The target was a RelE/ParE family toxin from a type II toxin-antitoxin system. Its site was a mostly helical surface beside a short strand, with hydrophobic residues lying between a basic group and an acidic one.

Target sequence: MSGTWSLELTPRVFKQLKKLDKPVARRVLDELEKLVDSEYPQSHCKALTGNYSGLWRYRVGSYRVILDIDQGKLVLLALEVGHRSTNHR

The starting binder was a 120-residue nanobody, numbered here sequentially along the chain: QLQLVESGGGLVQPGGSLRLSCAASGFTIILSAVAWVRQPHGKGLEYIAQITGVLDDIYYSDSVKGRFTISRDNAKNTLYLQMNSLKPEDTAMYYCAKSRFRSPGKIDYKGQGTQVTVSS

Predicted starting complex, target first:
């Protein structure tokens, strides 16, 4: 099989997930790993503009994840997890 | 670059103990899901133990539960497997792996392995 995506967390996301209730953190990780297993991860995400140009947003229920999607390394790097009410700061 | 280096394998009598070590570089164990898998000669991989930092979850397969203990030293970025009450059936090549958080059995990267042989 040619290359597969992997998920990486930053220390910031690690701390953000640790603050969530465990069932919520598990759901966020479940959905991120489904994204990792998808054929085209970008197709499930929204490209961001402005100061976040080059990054992507992936929604999980009432939460969203900001991602760096590295096509060369096949890595999804989670940069931020937050409640959707703070999505566009 | 990701690198996983296993050590501590060898020949041991049934009922004996061994401790495997896995030095990781290129990623941080506490930020990851990491696992031990094994492969008996001529057979497929068996996923035997996993620990995740973010969820504080630990998994063991039924074949090793109660006998094996996974642990880590975050300061040394090292994963361990303490194996007690070893049986001939535990004979295998043992690998540490960077794995999935929620999809056990899926492996992103594994090391070259260390051989464990349990024989009289």
């Amino acid at each position: 099989m040619s290359g597969t995506w992997s998920l990486e967390l930053t220390p910031r996301v690690f701390k953000q997930l640790k603050k969530l209730d465990k069932p919520v953190a598990r759901r966020v990780l479940d959905e991120l790993e489904k994204l990792v297993d998808s054929e085209y991860p970008q197709s499930h995400c929204k490209a961001l503009t402005g100061n976040y140009s080059g990054l992507w947003r992936y929604r999980v229920g009432s939460y969203r994840v900001i991602l760096d999607i590295d096509q060369g390394k096949l890595v999804l790097l989670a940069l931020e997890v937050g409640h959707r009410s703070t999505n566009h700061r | 670059q990701l690198q996983l280096v296993e050590s501590g394998g060898g020949l041991v009598q049934p009922g004996g103990s061994l401790r495997l070590s896995c030095a990781a570089s290129g990623f941080t164990i506490i930020l990851s899901a990491v696992a031990w898998v094994r492969q008996p000669h001529g057979k497929g991989l068996e996923y035997i133990a996993q620990i995740t930092g973010v969820l504080d979850d630990i998994y063991y397969s039924d074949s090793v539960k109660g006998r094996f203990t996974i642990s880590r030293d975050n300061a040394k970025n090292t994963l361990y497997l303490q194996m007690n009450s070893l049986k001939p059936e535990d004979t295998a090549m043992y690998y540490c792996a960077k794995s999935r958080f929620r999809s056990p059995g899926k492996i992103d990267y594994k090391g070259q392995g260390t051989q464990v042989t349990v024989s009289s």

All structures and outcomes were computed rather than measured, so every statement about binding is a prediction from a modeled interface.

Trial 1 changed the binder by L31M, and the predicted result was stronger binding. Leucine had rested against target P11 and F14. Methionine kept both and added T10, perhaps through its longer, more flexible side chain. Although binder F101 lost target L7, this variant became the reference, the design on which further edits were made.

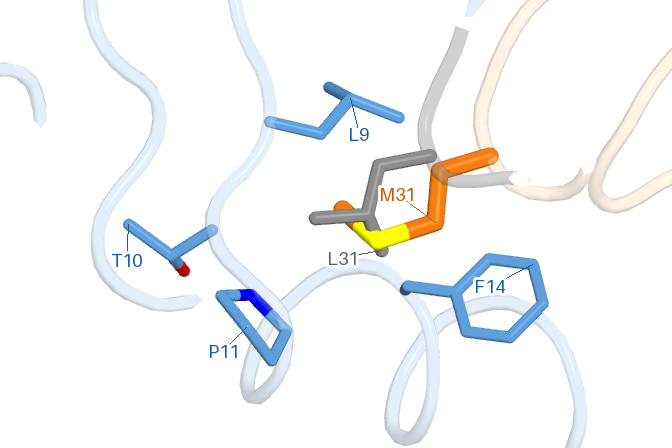
L31M, with the old side chain gray, the new one orange, and target L9, T10, P11 and F14 blue. Here and below, any dashes link polar atoms that lie close in one sampled model; a bond that most other predictions lack is treated as absent in the text.

In trial 2, D56E was predicted to come out behind the reference. Either acid formed a salt bridge with target K18, but binder M31 lost target T10. The extra methylene may have made the same ion pair harder to accommodate.

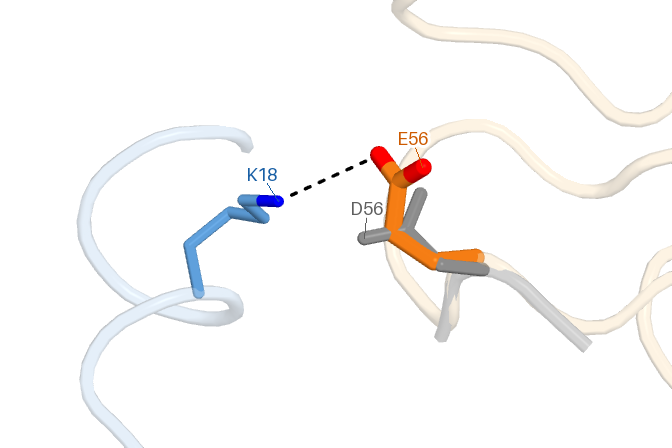
D56E beside target K18.

One would expect the trial 3 variant, D57E/R100E, to bind far more weakly. Binder D57 had paired with target K22 and R26, while R100 lay against target E33 and bridged to D37. No reliable pose emerged. Repulsion between E100 and those acids was plausible, though the edits were not separated.

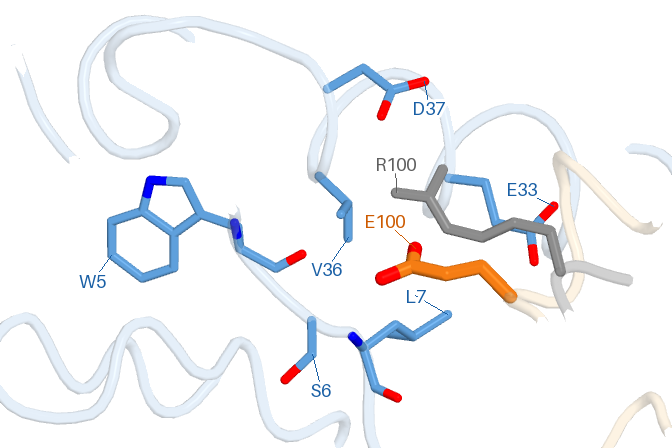
R100E laid onto the earlier pose, near target E33, V36 and D37.

Trial 4 introduced F101W, with a large predicted loss of binding. Tryptophan retained phenylalanine's packing against target L29 and E33 and its backbone hydrogen bond with E33, and even added L9. These contacts did not explain the loss.

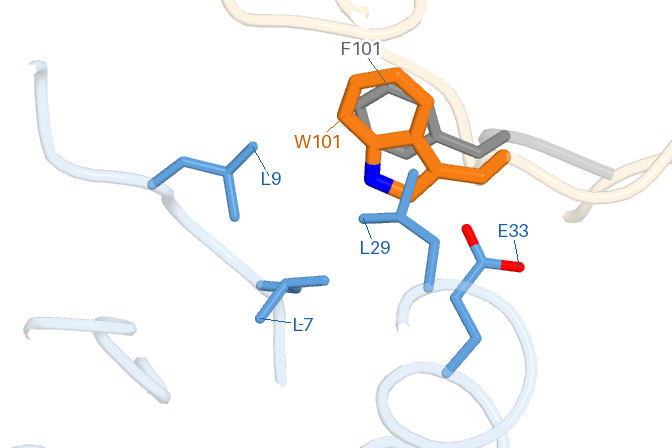
F101W among target L7, L9, L29 and E33.

R100D/R102Y, in trial 5, was computed to fall far behind the reference. The arginines had supplied a salt bridge to target D37 and contacts with E33, and the variant could not be placed with confidence. Removing two positive charges and adding a negative one probably suited this acidic stretch poorly.

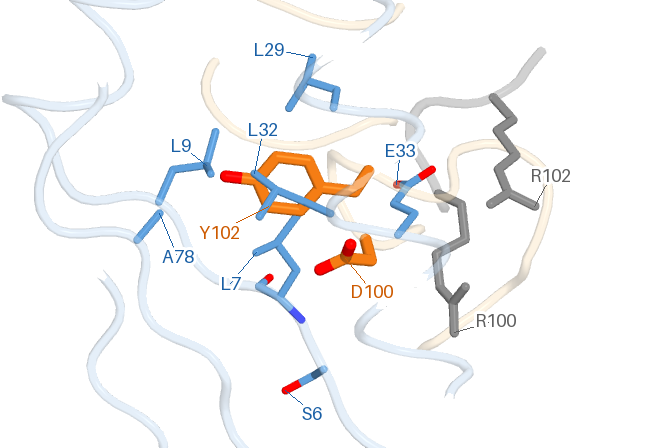
R100D/R102Y overlaid on the earlier pose, with target L7, L9, L29 and E33.

The I30E/R102N variant of trial 6 was expected to bind more tightly. Binder I30 had only grazed target F14, whereas E30 packed against it, presumably through its methylenes. Position 102 exchanged a backbone hydrogen bond with target E33 for packing against R26 and a hydrogen bond to its backbone. A neutral amide may sit more comfortably beside that arginine, but either edit could have been responsible. Both were carried forward.

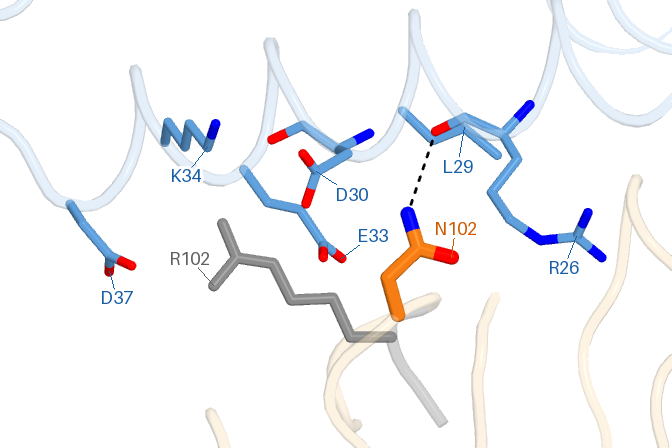
R102N with target R26, L29, D30 and E33.

Trial 7 made the edit V54E, and modeled binding suffered badly. Valine had nestled against target F14, L17 and L29, while glutamate only brushed F14 and K18. The pose shifted: binder F101 gained target L9, but E30 lost target F14, and L55 lost target A25 and its hydrogen bond with K22. The cost of burying a charge in a hydrophobic patch was the likely cause.

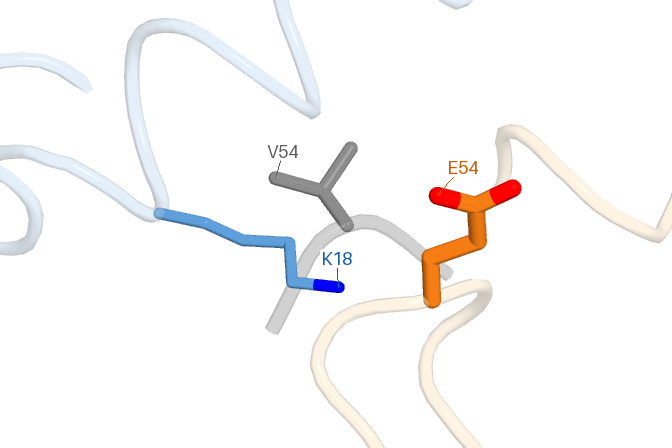
V54E near target K18, with the old binder laid onto the new pose.

In trial 8, M31P/D57E was predicted to trail the reference. Proline kept target F14 but traded T10 and P11 for L9. Binder E57 held target R26 without K22, and L55 lost target A25. Either set of losses could have mattered.

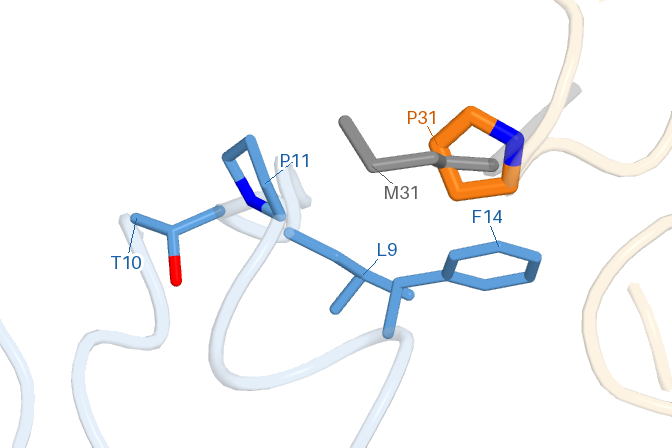
M31P beside target L9, T10, P11 and F14.

One would expect F101M, trial 9, to bind more weakly. Methionine preserved the contact with target L29 and the backbone hydrogen bond with E33, but no longer packed against E33. A thin chain apparently covered this surface less well than a flat ring.

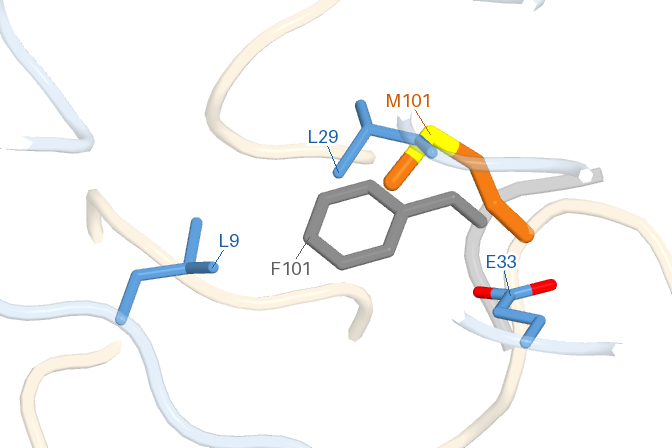
F101M with target L9, L29 and E33.

Trial 10 changed the binder by S103Q, with no net effect on predicted binding. Serine had made no consistent contact, and glutamine reached target D37 with a hydrogen bond. That bond may only have repaid the cost of desolvating and ordering the side chain. The reference kept serine.

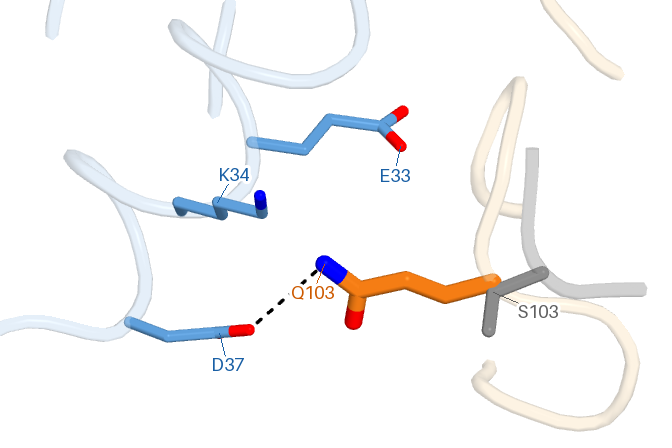
S103Q near target E33, K34 and D37.

V54I/L55Q, in trial 11, came out far behind in the predictions. Isoleucine kept valine's three hydrophobic partners. Binder L55 had lain along target K22, A25, R26 and L29, with a backbone hydrogen bond to K22, whereas glutamine merely skimmed that helix. Binder D56 also lost its bridge to target K18, though N102 gained a hydrogen bond to target R26. The contacts pointed toward the missing leucine, without isolating it.

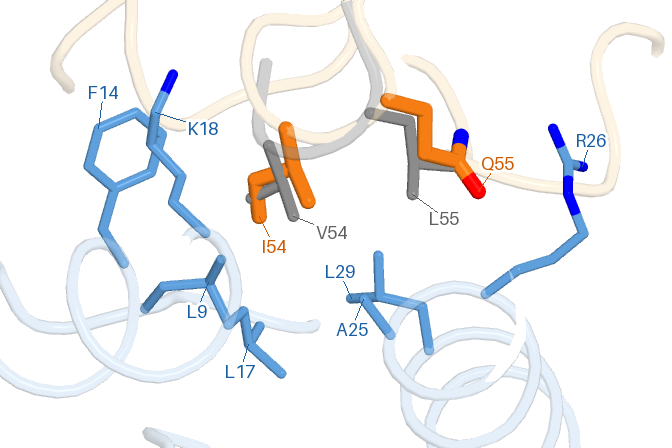
V54I/L55Q among target F14, L17, A25, R26 and L29.

The trial 12 variant, E30V/D57E, was expected to bind less tightly. Valine scarcely reached target F14, much like the original isoleucine, and E57 again paired with target R26 alone. Both edits thinned the interface, so the cost could not be assigned to one.

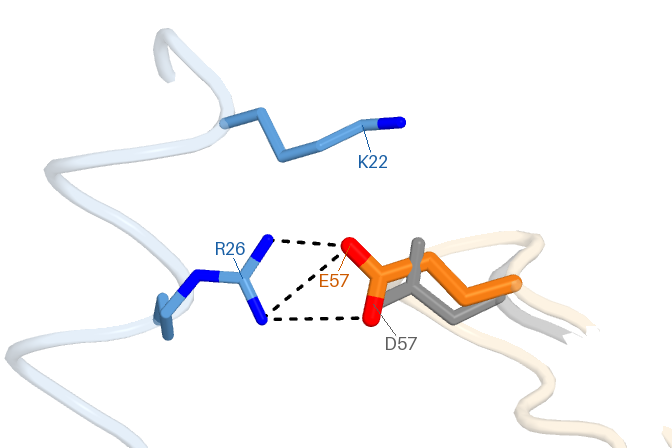
D57E beside target K22 and R26.

Trial 13 introduced L55F/D57E, leaving predicted binding about the same. Phenylalanine covered the same four target residues as leucine, although both the backbone hydrogen bond and the salt bridge with target K22 disappeared. The larger hydrophobic surface may have compensated, or those losses may have cost little. Neither edit was retained.

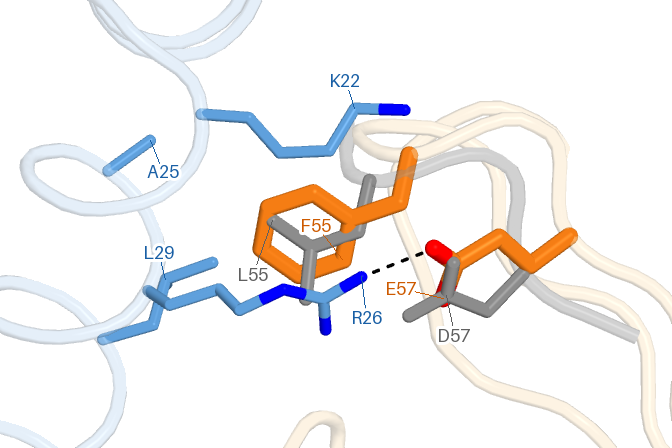
L55F/D57E with target K22, A25, R26 and L29.

In trial 14, V54F/N102E was computed to finish far behind the reference. There was no dependable pose to inspect. A phenyl ring might have crowded valine's place against target F14, L17 and L29, and glutamate, replacing the asparagine at target R26, might have been repelled by nearby D30 and E33.

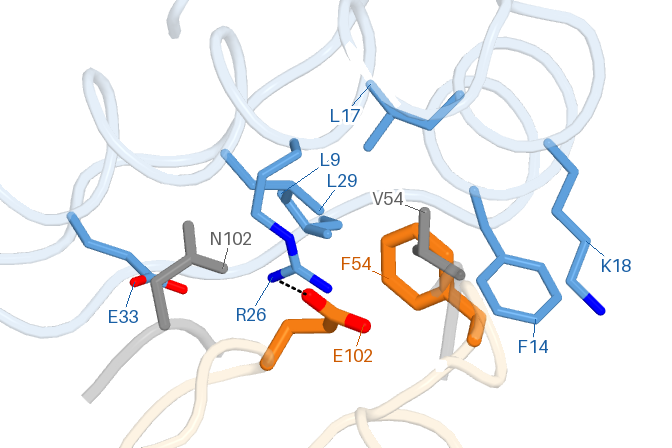
V54F/N102E with target F14, L17, R26, L29 and E33.

One would expect weaker binding from F101R, trial 15. Arginine still packed against target L29 and E33 and formed salt bridges with D30 and E33, but it lost the backbone hydrogen bond and approached the positive R26. Contacts also rearranged at binder V54, K98 and R100, including a new bridge from K98 to target E8. The added ion pairs seemingly could not offset the repulsion and the missing ring.

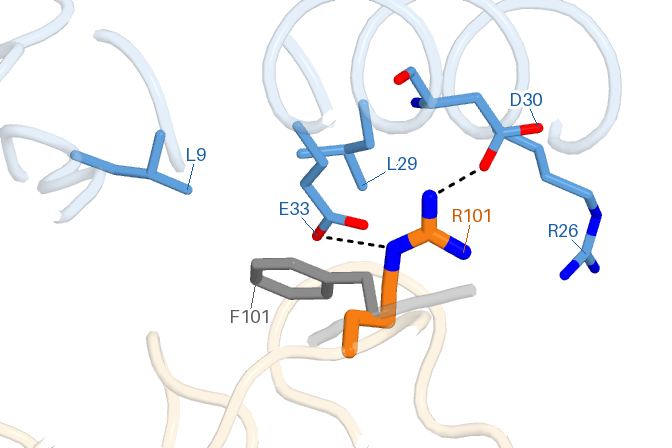
F101R among target R26, L29, D30 and E33.

Trial 16 changed the binder by T52N/R100S, and predicted binding improved. Asparagine lightly touched target L29, where threonine had made no steady contact. Serine gave up arginine's bridge to target D37 and most of its contact with E33. Elsewhere, binder F101 gained target L7 and L9, and V54 gained a backbone hydrogen bond with target K18, while M31 lost target T10 and K98 lost a hydrogen bond to target L7. The pair may have let F101 settle more fully, and both edits entered the reference.

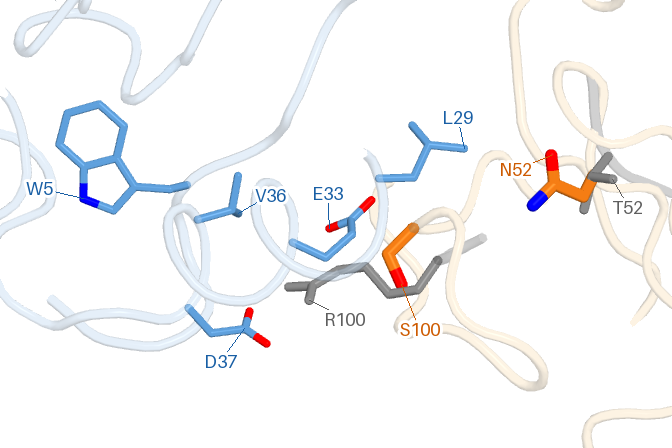
T52N/R100S with target L29, E33, V36 and D37.

N52Y/Y109S, in trial 17, was predicted to fall far behind that reference. Binder N52 had only grazed target L29, Y109 had made no stable contact, and the variant gave no trustworthy pose. Crowding at 52 or disruption of the nanobody's own packing at 109 was possible, but the contacts could not decide it.

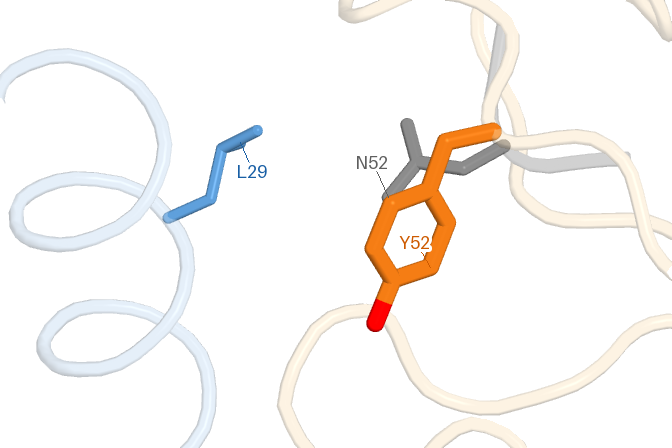
N52Y beside target L29.

The best design overall was that of trial 16, carrying I30E/L31M/T52N/R100S/R102N. Its interface was modeled with confidence, and it was predicted to bind far better than the start.

Final sequence: QLQLVESGGGLVQPGGSLRLSCAASGFTIEMSAVAWVRQPHGKGLEYIAQINGVLDDIYYSDSVKGRFTISRDNAKNTLYLQMNSLKPEDTAMYYCAKSSFNSPGKIDYKGQGTQVTVSS

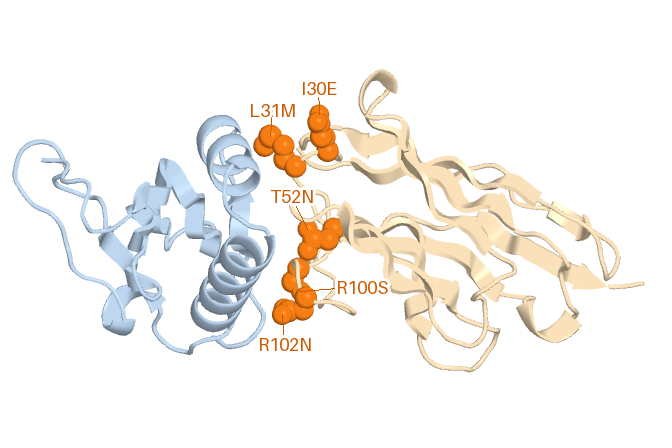
The final complex, with the target pale blue, the binder pale orange and side chains that differ from the start as orange spheres.

The predictions favored a closely fitted hydrophobic center: binder V54 against target F14, L17 and L29, binder L55 along the helix from target K22 to L29, and binder F101 across target L7, L9, L29 and E33. Position 54 suited a small nonpolar residue, 55 suited leucine and appeared to tolerate phenylalanine, and 101 preferred phenylalanine to tryptophan, methionine or arginine. Binder M31 and E30 extended the packing around target F14.

Around that center, the models favored complementary charges, with binder D56 facing target K18, D57 facing target K22 and R26, and K106 facing target D37. Small neutral polar residues did well at binder 52, 100 and 102, though each arrived with a second edit. The predictions argued against glutamate at 54 or 56 and, less certainly because the edits were paired, against glutamine at 55, acids at 100 or 102, and aromatic rings at 52 or 54. They gave no reason to sacrifice the central packing for an extra salt bridge.